Side-chain replacements in a nanobody against a nuclear transport factor 2 family protein

The starting design was a 114-residue nanobody (VHH) set against a nuclear transport factor 2 family protein from Gemmatimonadota. All structures and binding effects described here were computed, and none was measured.

Target sequence: MRSLPFPQPALAAACLALCAGLGCRAGADSVGLSEAHAAAIRDSVSSALDAFRELGSGPDPAAVAVFYSESPAFRFYENGALRYESAAEVRAALEGLGSGMRITTDYSDIDIEALAPGLALVRSLFESTLRGEGELAFSYGGAMTTVWVHEAAGWRILSGHTSAPVNGPG

Starting nanobody: QVQLVETGGGLVQPGGSLRLSCTASGFTKNYGLMTWYRQAPGKQRELVAVIEKNQGRTNYTDSVRGRFTISRDNTKNMVYLQMNSLKPEDTAVYYCNVILSGSWGQGTQVTVSS

Co-folded model of the target and the binder:
């Protein structure tokens, strides 16, 4: 029966027929998000993501730390390892990169999933470019998933994970 | 916390070779970029070479390209820098680093002098 979209045909079919015409979707909406509300969340998160990317490309990339949640629940992982446990660690890592060094990141295939009021999932591909002095530049990439929560000061990253392909292009 | 230990430095004549080693611990082997930096007397620290973990891609600053080779052994969690055709201008303290780790080792001194 799991190969069928719903429970046992006899009992579930009656519910399904009514849902298609009469509002099983509306019942789900009374517990979850309407499409209008989900669209508003996606737009709001998209604007926050644009601001995040603008700061990361600016003269002080460590300023992006403001987009990381100050919640004690904050966690950020990279390639299977805990990378950051606080927004302060994010700021320190970027400040500690050293003079003459920059990392810039381009994001593509961005998908924003509105999960609840004040909760969204952002998935994307990324490509980061490390630049040193002279002509040294190195790019690497992968996939990124972040959980965004709406706090009093705006949308913030509560948790995230990045990974790179083992034997594929970055 | 990431712990980094560099070894293999020393005094060498111009045209000579050295191989530096870096042992990294206190982090998973899944970090994406391993690097070598150097700091010459009176200068700022500069990136010398980079290696990407998963695809093994590398790049170098122009002054060492063709002379230095970065490599790694993922089974031993080691990163190496083979330095050939050494010049006096390569004299520096050499550091390995996991990019954006915020952690530095003590480095290893390389001196190229006749």
């Amino acid at each position: 029966m799991r190969s069928l979209p719903f429970p046992q045909p006899a009992l579930a079919a009656a519910c399904l027929a009514l849902c298609a015409g009469l509002g099983c979707r509306a019942g789900a909406d009374s517990v979850g998000l309407s499409e209008a509300h989900a669209a508003a969340i996606r737009d709001s998160v998209s604007s926050a993501l644009d601001a995040f990317r603008e700061l990361g490309s600016g003269p002080d990339p460590a300023a992006v730390a403001v987009f990381y949640s100050e919640s004690p629940a904050f966690r950020f992982y990279e390639n299977g390892a805990l990378r950051y446990e606080s927004a302060a660690e994010v700021r320190a890592a970027l400040e500690g990169l050293g003079s003459g060094m920059r990392i810039t990141t381009d994001y593509s295939d961005i998908d924003i999933e509105a999960l609840a009021p004040g909760l969204a999932l952002v998935r994307s591909l990324f490509e980061s470019t490390l630049r040193g002095e002279g002509e040294l530049a190195f790019s690497y990439g992968g996939a990124m998933t972040t959980v965004w929560v709406h706090e009093a000061a705006g949308w913030r990253i509560l948790s995230g994970h990045t990974s790179a392909p083992v034997n594929g292009p970055g | 916390q990431v712990q980094l230990v560099e070894t293999g430095g020393g005094l060498v004549q111009p045209g000579g070779s050295l191989r530096l080693s870096c042992t990294a611990s206190g982090f998973t082997k899944n970090y994406g970029l391993m690097t070598w930096y150097r700091q010459a007397p009176g200068k700022q620290r500069e990136l010398v070479a980079v290696i990407e973990k998963n695809q093994g891609r590398t790049n170098y600053t122009d002054s060492v390209r063709g002379r230095f080779t970065i490599s790694r052994d993922n089974t031993k969690n080691m990163v190496y820098l083979q330095m050939n055709s050494l010049k006096p201008e390569d004299t520096a303290v050499y550091y390995c680093n996991v990019i954006l780790s915020g952690s530095w080792g003590q480095g290893t001194q390389v001196t190229v002098s006749s």

Residues are numbered sequentially along each chain, not by an antibody scheme. The nanobody's CDR1 and CDR2 gathered around a target strand bearing Phe138 and Tyr140. In CDR3, Ile99 and Leu100 made backbone hydrogen bonds to target Arg83 and rested on a hydrophobic patch that included Leu94, Leu97, Ile103 and Leu130. Framework residues covered target Met101. Each mutant was made from, and compared with, the best design so far, called the working design.

The first mutant, Val50Ile + Asn54Asp, altered CDR2, where Val50 touched target Phe138 and Asn54 met Val166 and hydrogen-bonded to the Ala164 backbone. Predicted stability was essentially unchanged, and the starting design was retained. Ile50 still reached Phe138, while Asp54 had no steady partner, suggesting that the asparagine's contacts mattered little.

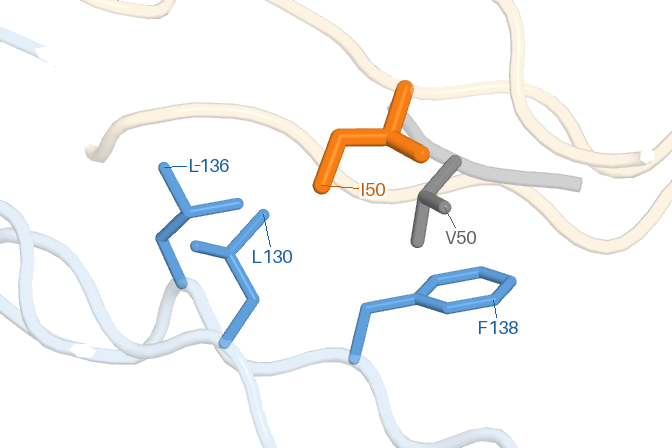
Val50Ile beside target Leu130, Leu136 and Phe138, with the old side chain gray, the new one orange and target residues blue. Each close-up shows one of several predicted models, with close polar atoms joined by dashes; the discussion ignores those that don't recur across predictions.

In Asn30Asp + Ile99Gly, the CDR1 asparagine had only grazed the target around Asn79, whereas Ile99 had leaned on Leu97 and Leu130. The mutant underperformed in silico and was set aside. It gave no reliable pose. Glycine may have left a hydrophobic gap, or aspartate may have been repelled by target Glu78.

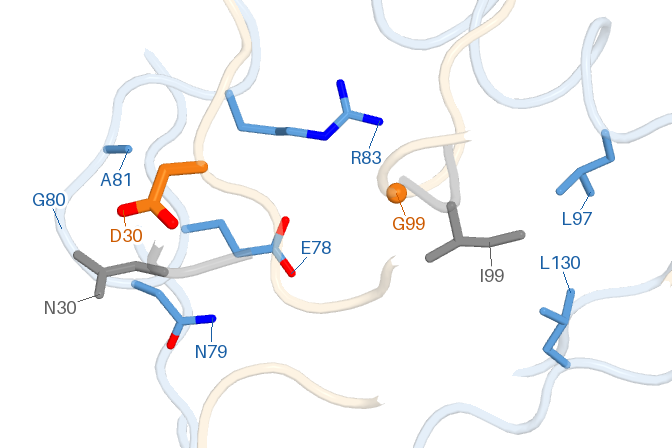
Ile99Gly and Asn30Asp with target Glu78, Asn79, Ala81, Arg83, Leu97 and Leu130.

Gln55Gly removed a CDR2 side chain that lay against target Gly168. The mutant performed about as well in silico and was not adopted. Gly55 made no lasting contact, so this peripheral interaction appeared dispensable.

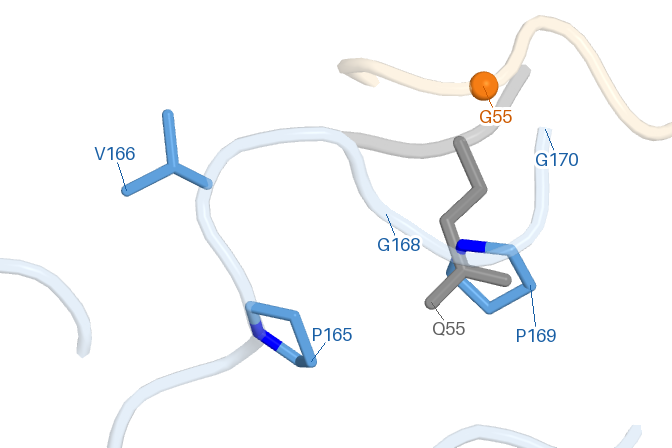
Gln55Gly near the target segment from Pro165 to Gly170.

Lys53Arg + Asn59Asp also lay in CDR2. Lys53 had no steady partner, while Asn59 touched target Leu136 and hydrogen-bonded to the Ala137 backbone. The pair was predicted to stabilize the complex and entered the working design. Arg53 brushed target Asn79, and Asp59 lay against Phe138. These modest contacts did not clearly explain the gain.

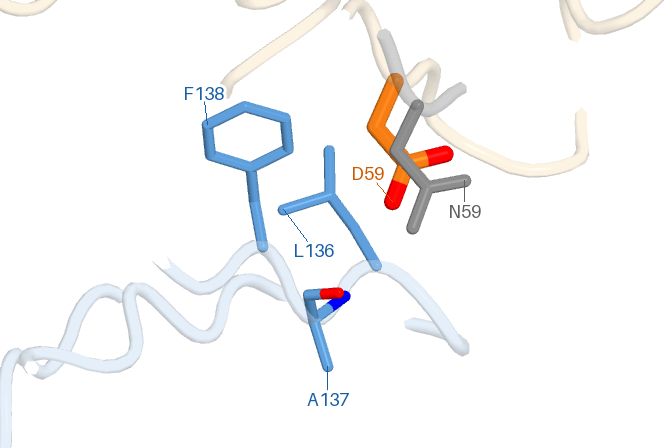
Asn59Asp beside target Leu136, Ala137 and Phe138.

Leu33Phe + Asp59Ser replaced two neighbors of target Phe138, of which Leu33, in CDR1, also touched Tyr140. This mutant was predicted to destabilize the complex greatly and was rejected. No dependable pose emerged. Phenylalanine may have crowded the target's rings, although the change to serine could also have been responsible.

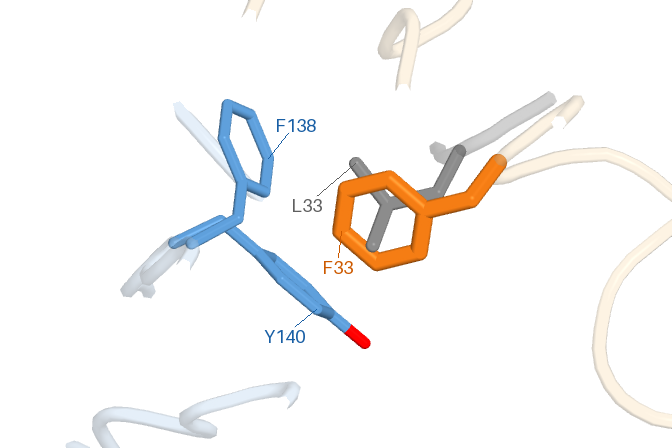
Leu33Phe with target Phe138 and Tyr140.

Next came Asn30Arg + Arg57Gly. In the working design, Asn30 hydrogen-bonded to target Asn79 and touched Ala81, while Arg57 in CDR2 lay on Phe138 and bonded to the Ser139 backbone. The mutant underperformed by a wide margin in silico and was discarded. Arg30 only skimmed Asn79, and Gly57 scarcely reached Phe138. Weakening both attachments probably accounted for the loss.

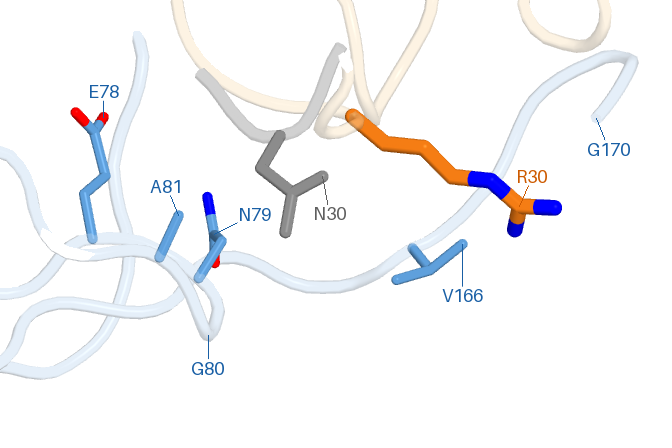
Asn30Arg with target Glu78, Asn79, Gly80, Ala81, Val166 and Gly170.

Gly32Phe + Ile99Leu combined replacements in CDR1 and CDR3. Gly32 had offered only a backbone hydrogen bond to target Glu78, and Ile99 had bonded to Arg83 while touching Leu97 and Leu130. A large stabilization was predicted, and the mutant became the working design. Both backbone bonds survived. Phe32 spread across target Glu78, Asn79, Phe126, Tyr140 and residues 162 to 164, while Leu99 met Ile103, Leu130 and Tyr140. The nanobody's Arg53 also gained hydrogen bonds to Asn79 and the Ala164 backbone. Fuller packing was a likely cause, but neither replacement could be credited separately.

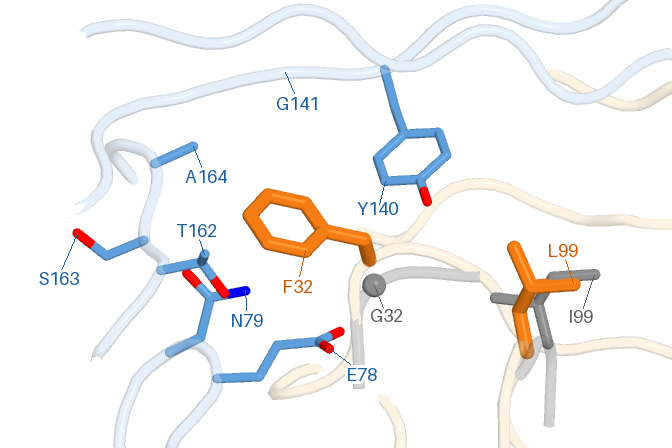
Gly32Phe and Ile99Leu with target Glu78, Asn79, Tyr140, Gly141, Thr162, Ser163 and Ala164.

Lys29Val changed a CDR1 residue that had no steady contact with the target. The mutant outperformed the working design in silico and took its place. Val29 made no steady contact either, but its neighbors shifted. The backbone bond to target Asn79 passed from Asn30 to Tyr31, which lost its packing on Ala81 and Arg83. Phe32 reached Ala81, and Arg53 bonded to the target's Gly141 backbone. The benefit was presumably indirect, perhaps through the shape of the loop.

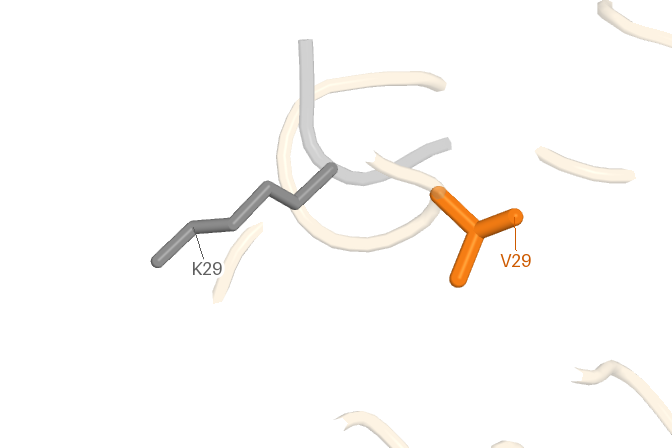
Lys29Val, with no target residue close enough to be drawn.

Val50Phe + Val98Tyr put aromatic rings in place of valines that touched target Phe138 and Arg83, respectively. The complex was predicted to be strongly destabilized, and both valines stayed. The rings kept those partners, and Phe50 added Leu136. However, the nanobody's Arg45, Arg57 and Asp59 lost their hydrogen bonds to the target backbone at Ser99, Ser139 and Ala137. The extra bulk may have pushed the surfaces out of register.

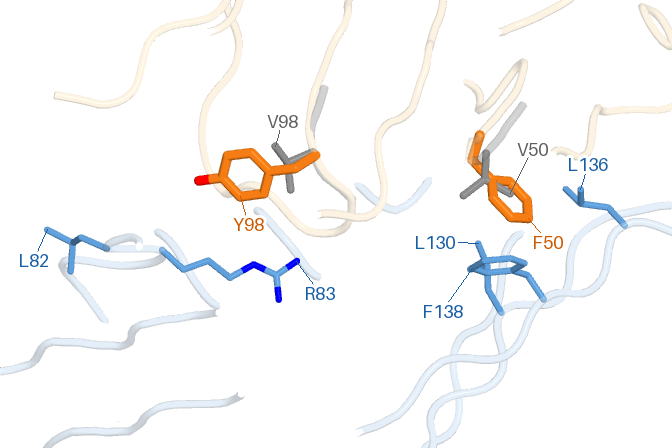
Val50Phe and Val98Tyr with target Leu82, Arg83, Leu130, Leu136 and Phe138.

In Tyr31Lys + Phe32Leu, the tyrosine had bonded through its backbone to target Asn79, and the phenylalanine had covered Glu78, Asn79 and Ala81. Computation showed no appreciable difference, so the working design stood. Lys31 preserved the backbone bond, and Leu32 touched Glu78, Ala81 and Arg83. A salt bridge from framework Arg65 to target Glu135 disappeared, as did a hydrogen bond from CDR3 Ser101 to target Arg83. Neither ring seemed essential.

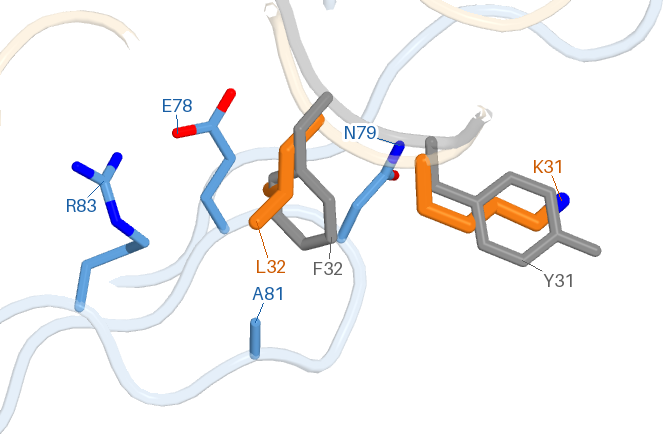
Phe32Leu and Tyr31Lys with target Glu78, Asn79, Ala81 and Arg83.

Leu33Gly + Ser101Trp replaced the leucine on target Phe138 and Tyr140 and the serine bonded to Arg83. The mutant underperformed badly in silico and was dropped. Gly33 lost its hold, and Trp101 lay against Arg83 without the hydrogen bond. Framework Leu47 moved onto target Leu136 and Phe138, while Arg45 and Arg57 lost their bonds to the target backbone. A cavity at position 33, crowding at 101, or both may have shifted the nanobody.

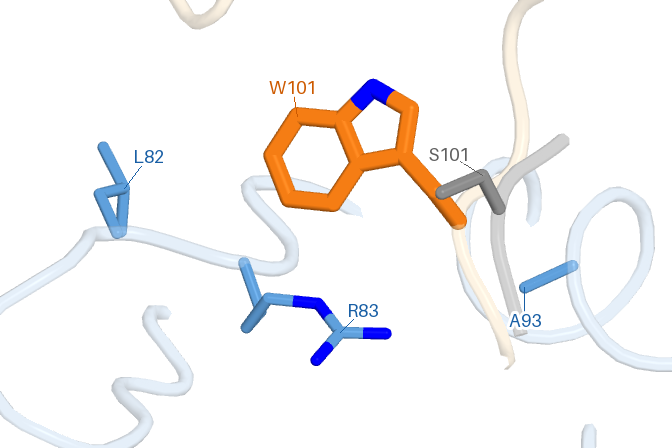
Ser101Trp with target Leu82, Arg83 and Ala93.

Gln55Leu revisited a CDR2 residue that by then had no steady partner. The replacement was neutral in silico and was not kept. Leu55 reached target Pro169, but as with glycine, the side chain at this edge seemed to matter little.

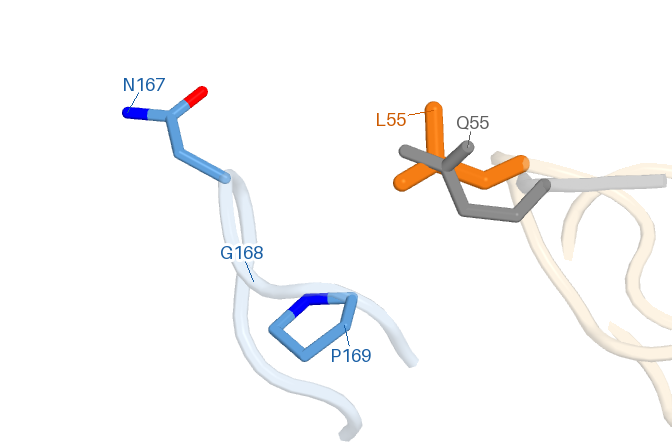
Gln55Leu near target Asn167, Gly168 and Pro169.

Tyr31Thr + Ser101Gly altered the residues hydrogen-bonded to target Asn79 and Arg83, respectively. The pair was predicted to destabilize the complex and was not carried forward. Thr31 kept the backbone bond and packed against Asn79, but Gly101 only grazed Arg83 and Ala93. The nanobody's Val98 left Arg83, and Arg45 lost its bond to target Ser99. Glycine may have loosened CDR3. The serine's hydrogen bond alone was an unlikely explanation, since it had been lost earlier without penalty.

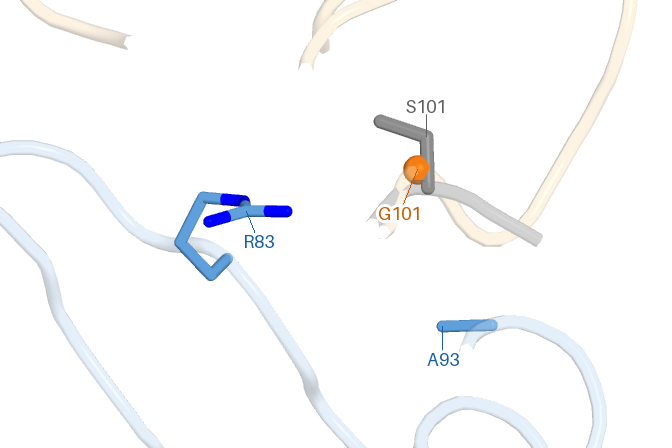
Ser101Gly beside target Arg83 and Ala93.

Tyr31Trp enlarged the CDR1 residue whose backbone bonded to target Asn79. Predicted stability held level, and tyrosine was retained. Trp31 made the same bond, which probably explained the tolerance, since a main-chain interaction needs no particular side chain.

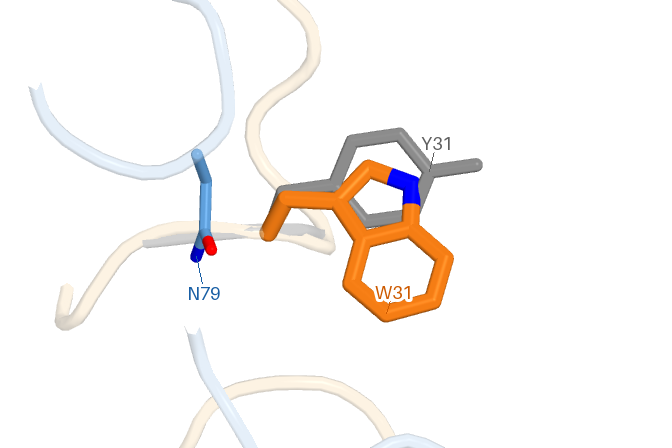
Tyr31Trp beside target Asn79.

Phe32Gln placed a polar side chain where the ring had covered target Glu78, Asn79 and Ala81. The mutant neither outperformed nor underperformed in silico, and phenylalanine stayed. Gln32 hydrogen-bonded to the Glu78 backbone, perhaps offsetting the lost packing. The Arg65 salt bridge and Ser101 hydrogen bond again vanished at no evident cost.

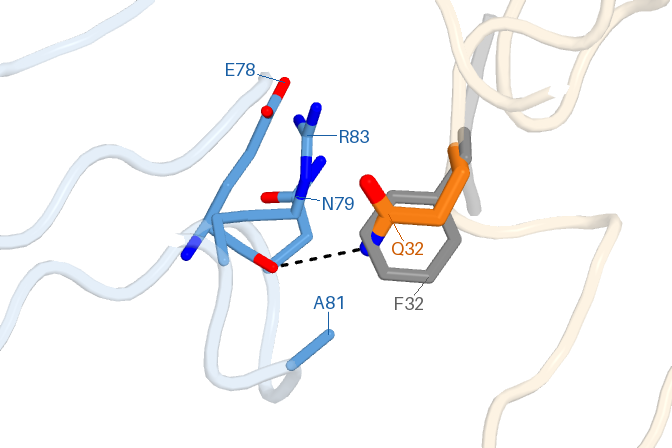
Phe32Gln with target Glu78, Asn79, Ala81 and Arg83.

Glu52Asp shortened an acidic CDR2 residue lying against target Phe138. No clear change in stability was predicted, and the working design was left as it was. Asp52 still touched the ring, so the extra length appeared unnecessary.

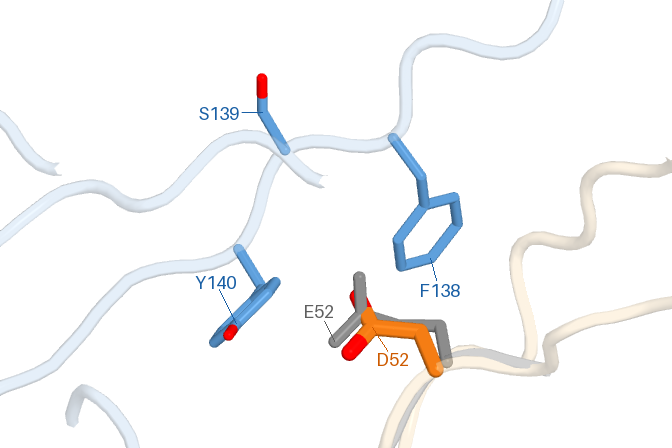
Glu52Asp with target Phe138, Ser139 and Tyr140.

The best design overall carried Lys29Val + Gly32Phe + Lys53Arg + Asn59Asp + Ile99Leu. It far outperformed the starting nanobody in silico, and its interface was modelled with confidence.

Final nanobody: QVQLVETGGGLVQPGGSLRLSCTASGFTVNYFLMTWYRQAPGKQRELVAVIERNQGRTDYTDSVRGRFTISRDNTKNMVYLQMNSLKPEDTAVYYCNVLLSGSWGQGTQVTVSS

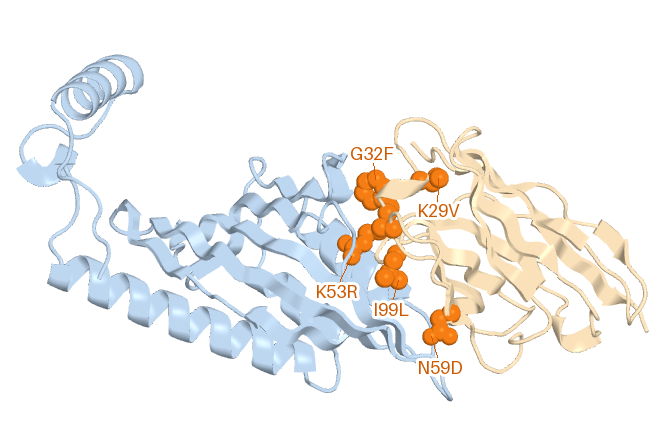
The final complex, with the target pale blue, the nanobody pale orange and side chains that differ from the start shown as orange spheres.

For this target, the predictions favored a close fit around Phe138 and Tyr140. The nanobody supplied it with medium-sized aliphatic side chains at Leu33 and Val50, supported by Arg53, Arg57 and Asp59, which combined packing with hydrogen bonds to the target backbone. In CDR3, they favored leucines at 99 and 100 to cover the hydrophobic patch while bonding through the main chain to target Arg83, flanked by the small Val98 and Ser101. In CDR1, valine was preferred to lysine at 29, and position 32 accepted phenylalanine, leucine or glutamine beside target Glu78. Positions 31 and 55 were permissive, and 52 took either acidic residue.

The predictions disfavored mutants with glycine at nanobody position 33, 57, 99 or 101, aromatic bulk at 33, 50, 98 or 101, or a charge at 30. Each of these was tested alongside another replacement, so they marked likely hazards rather than individually established causes.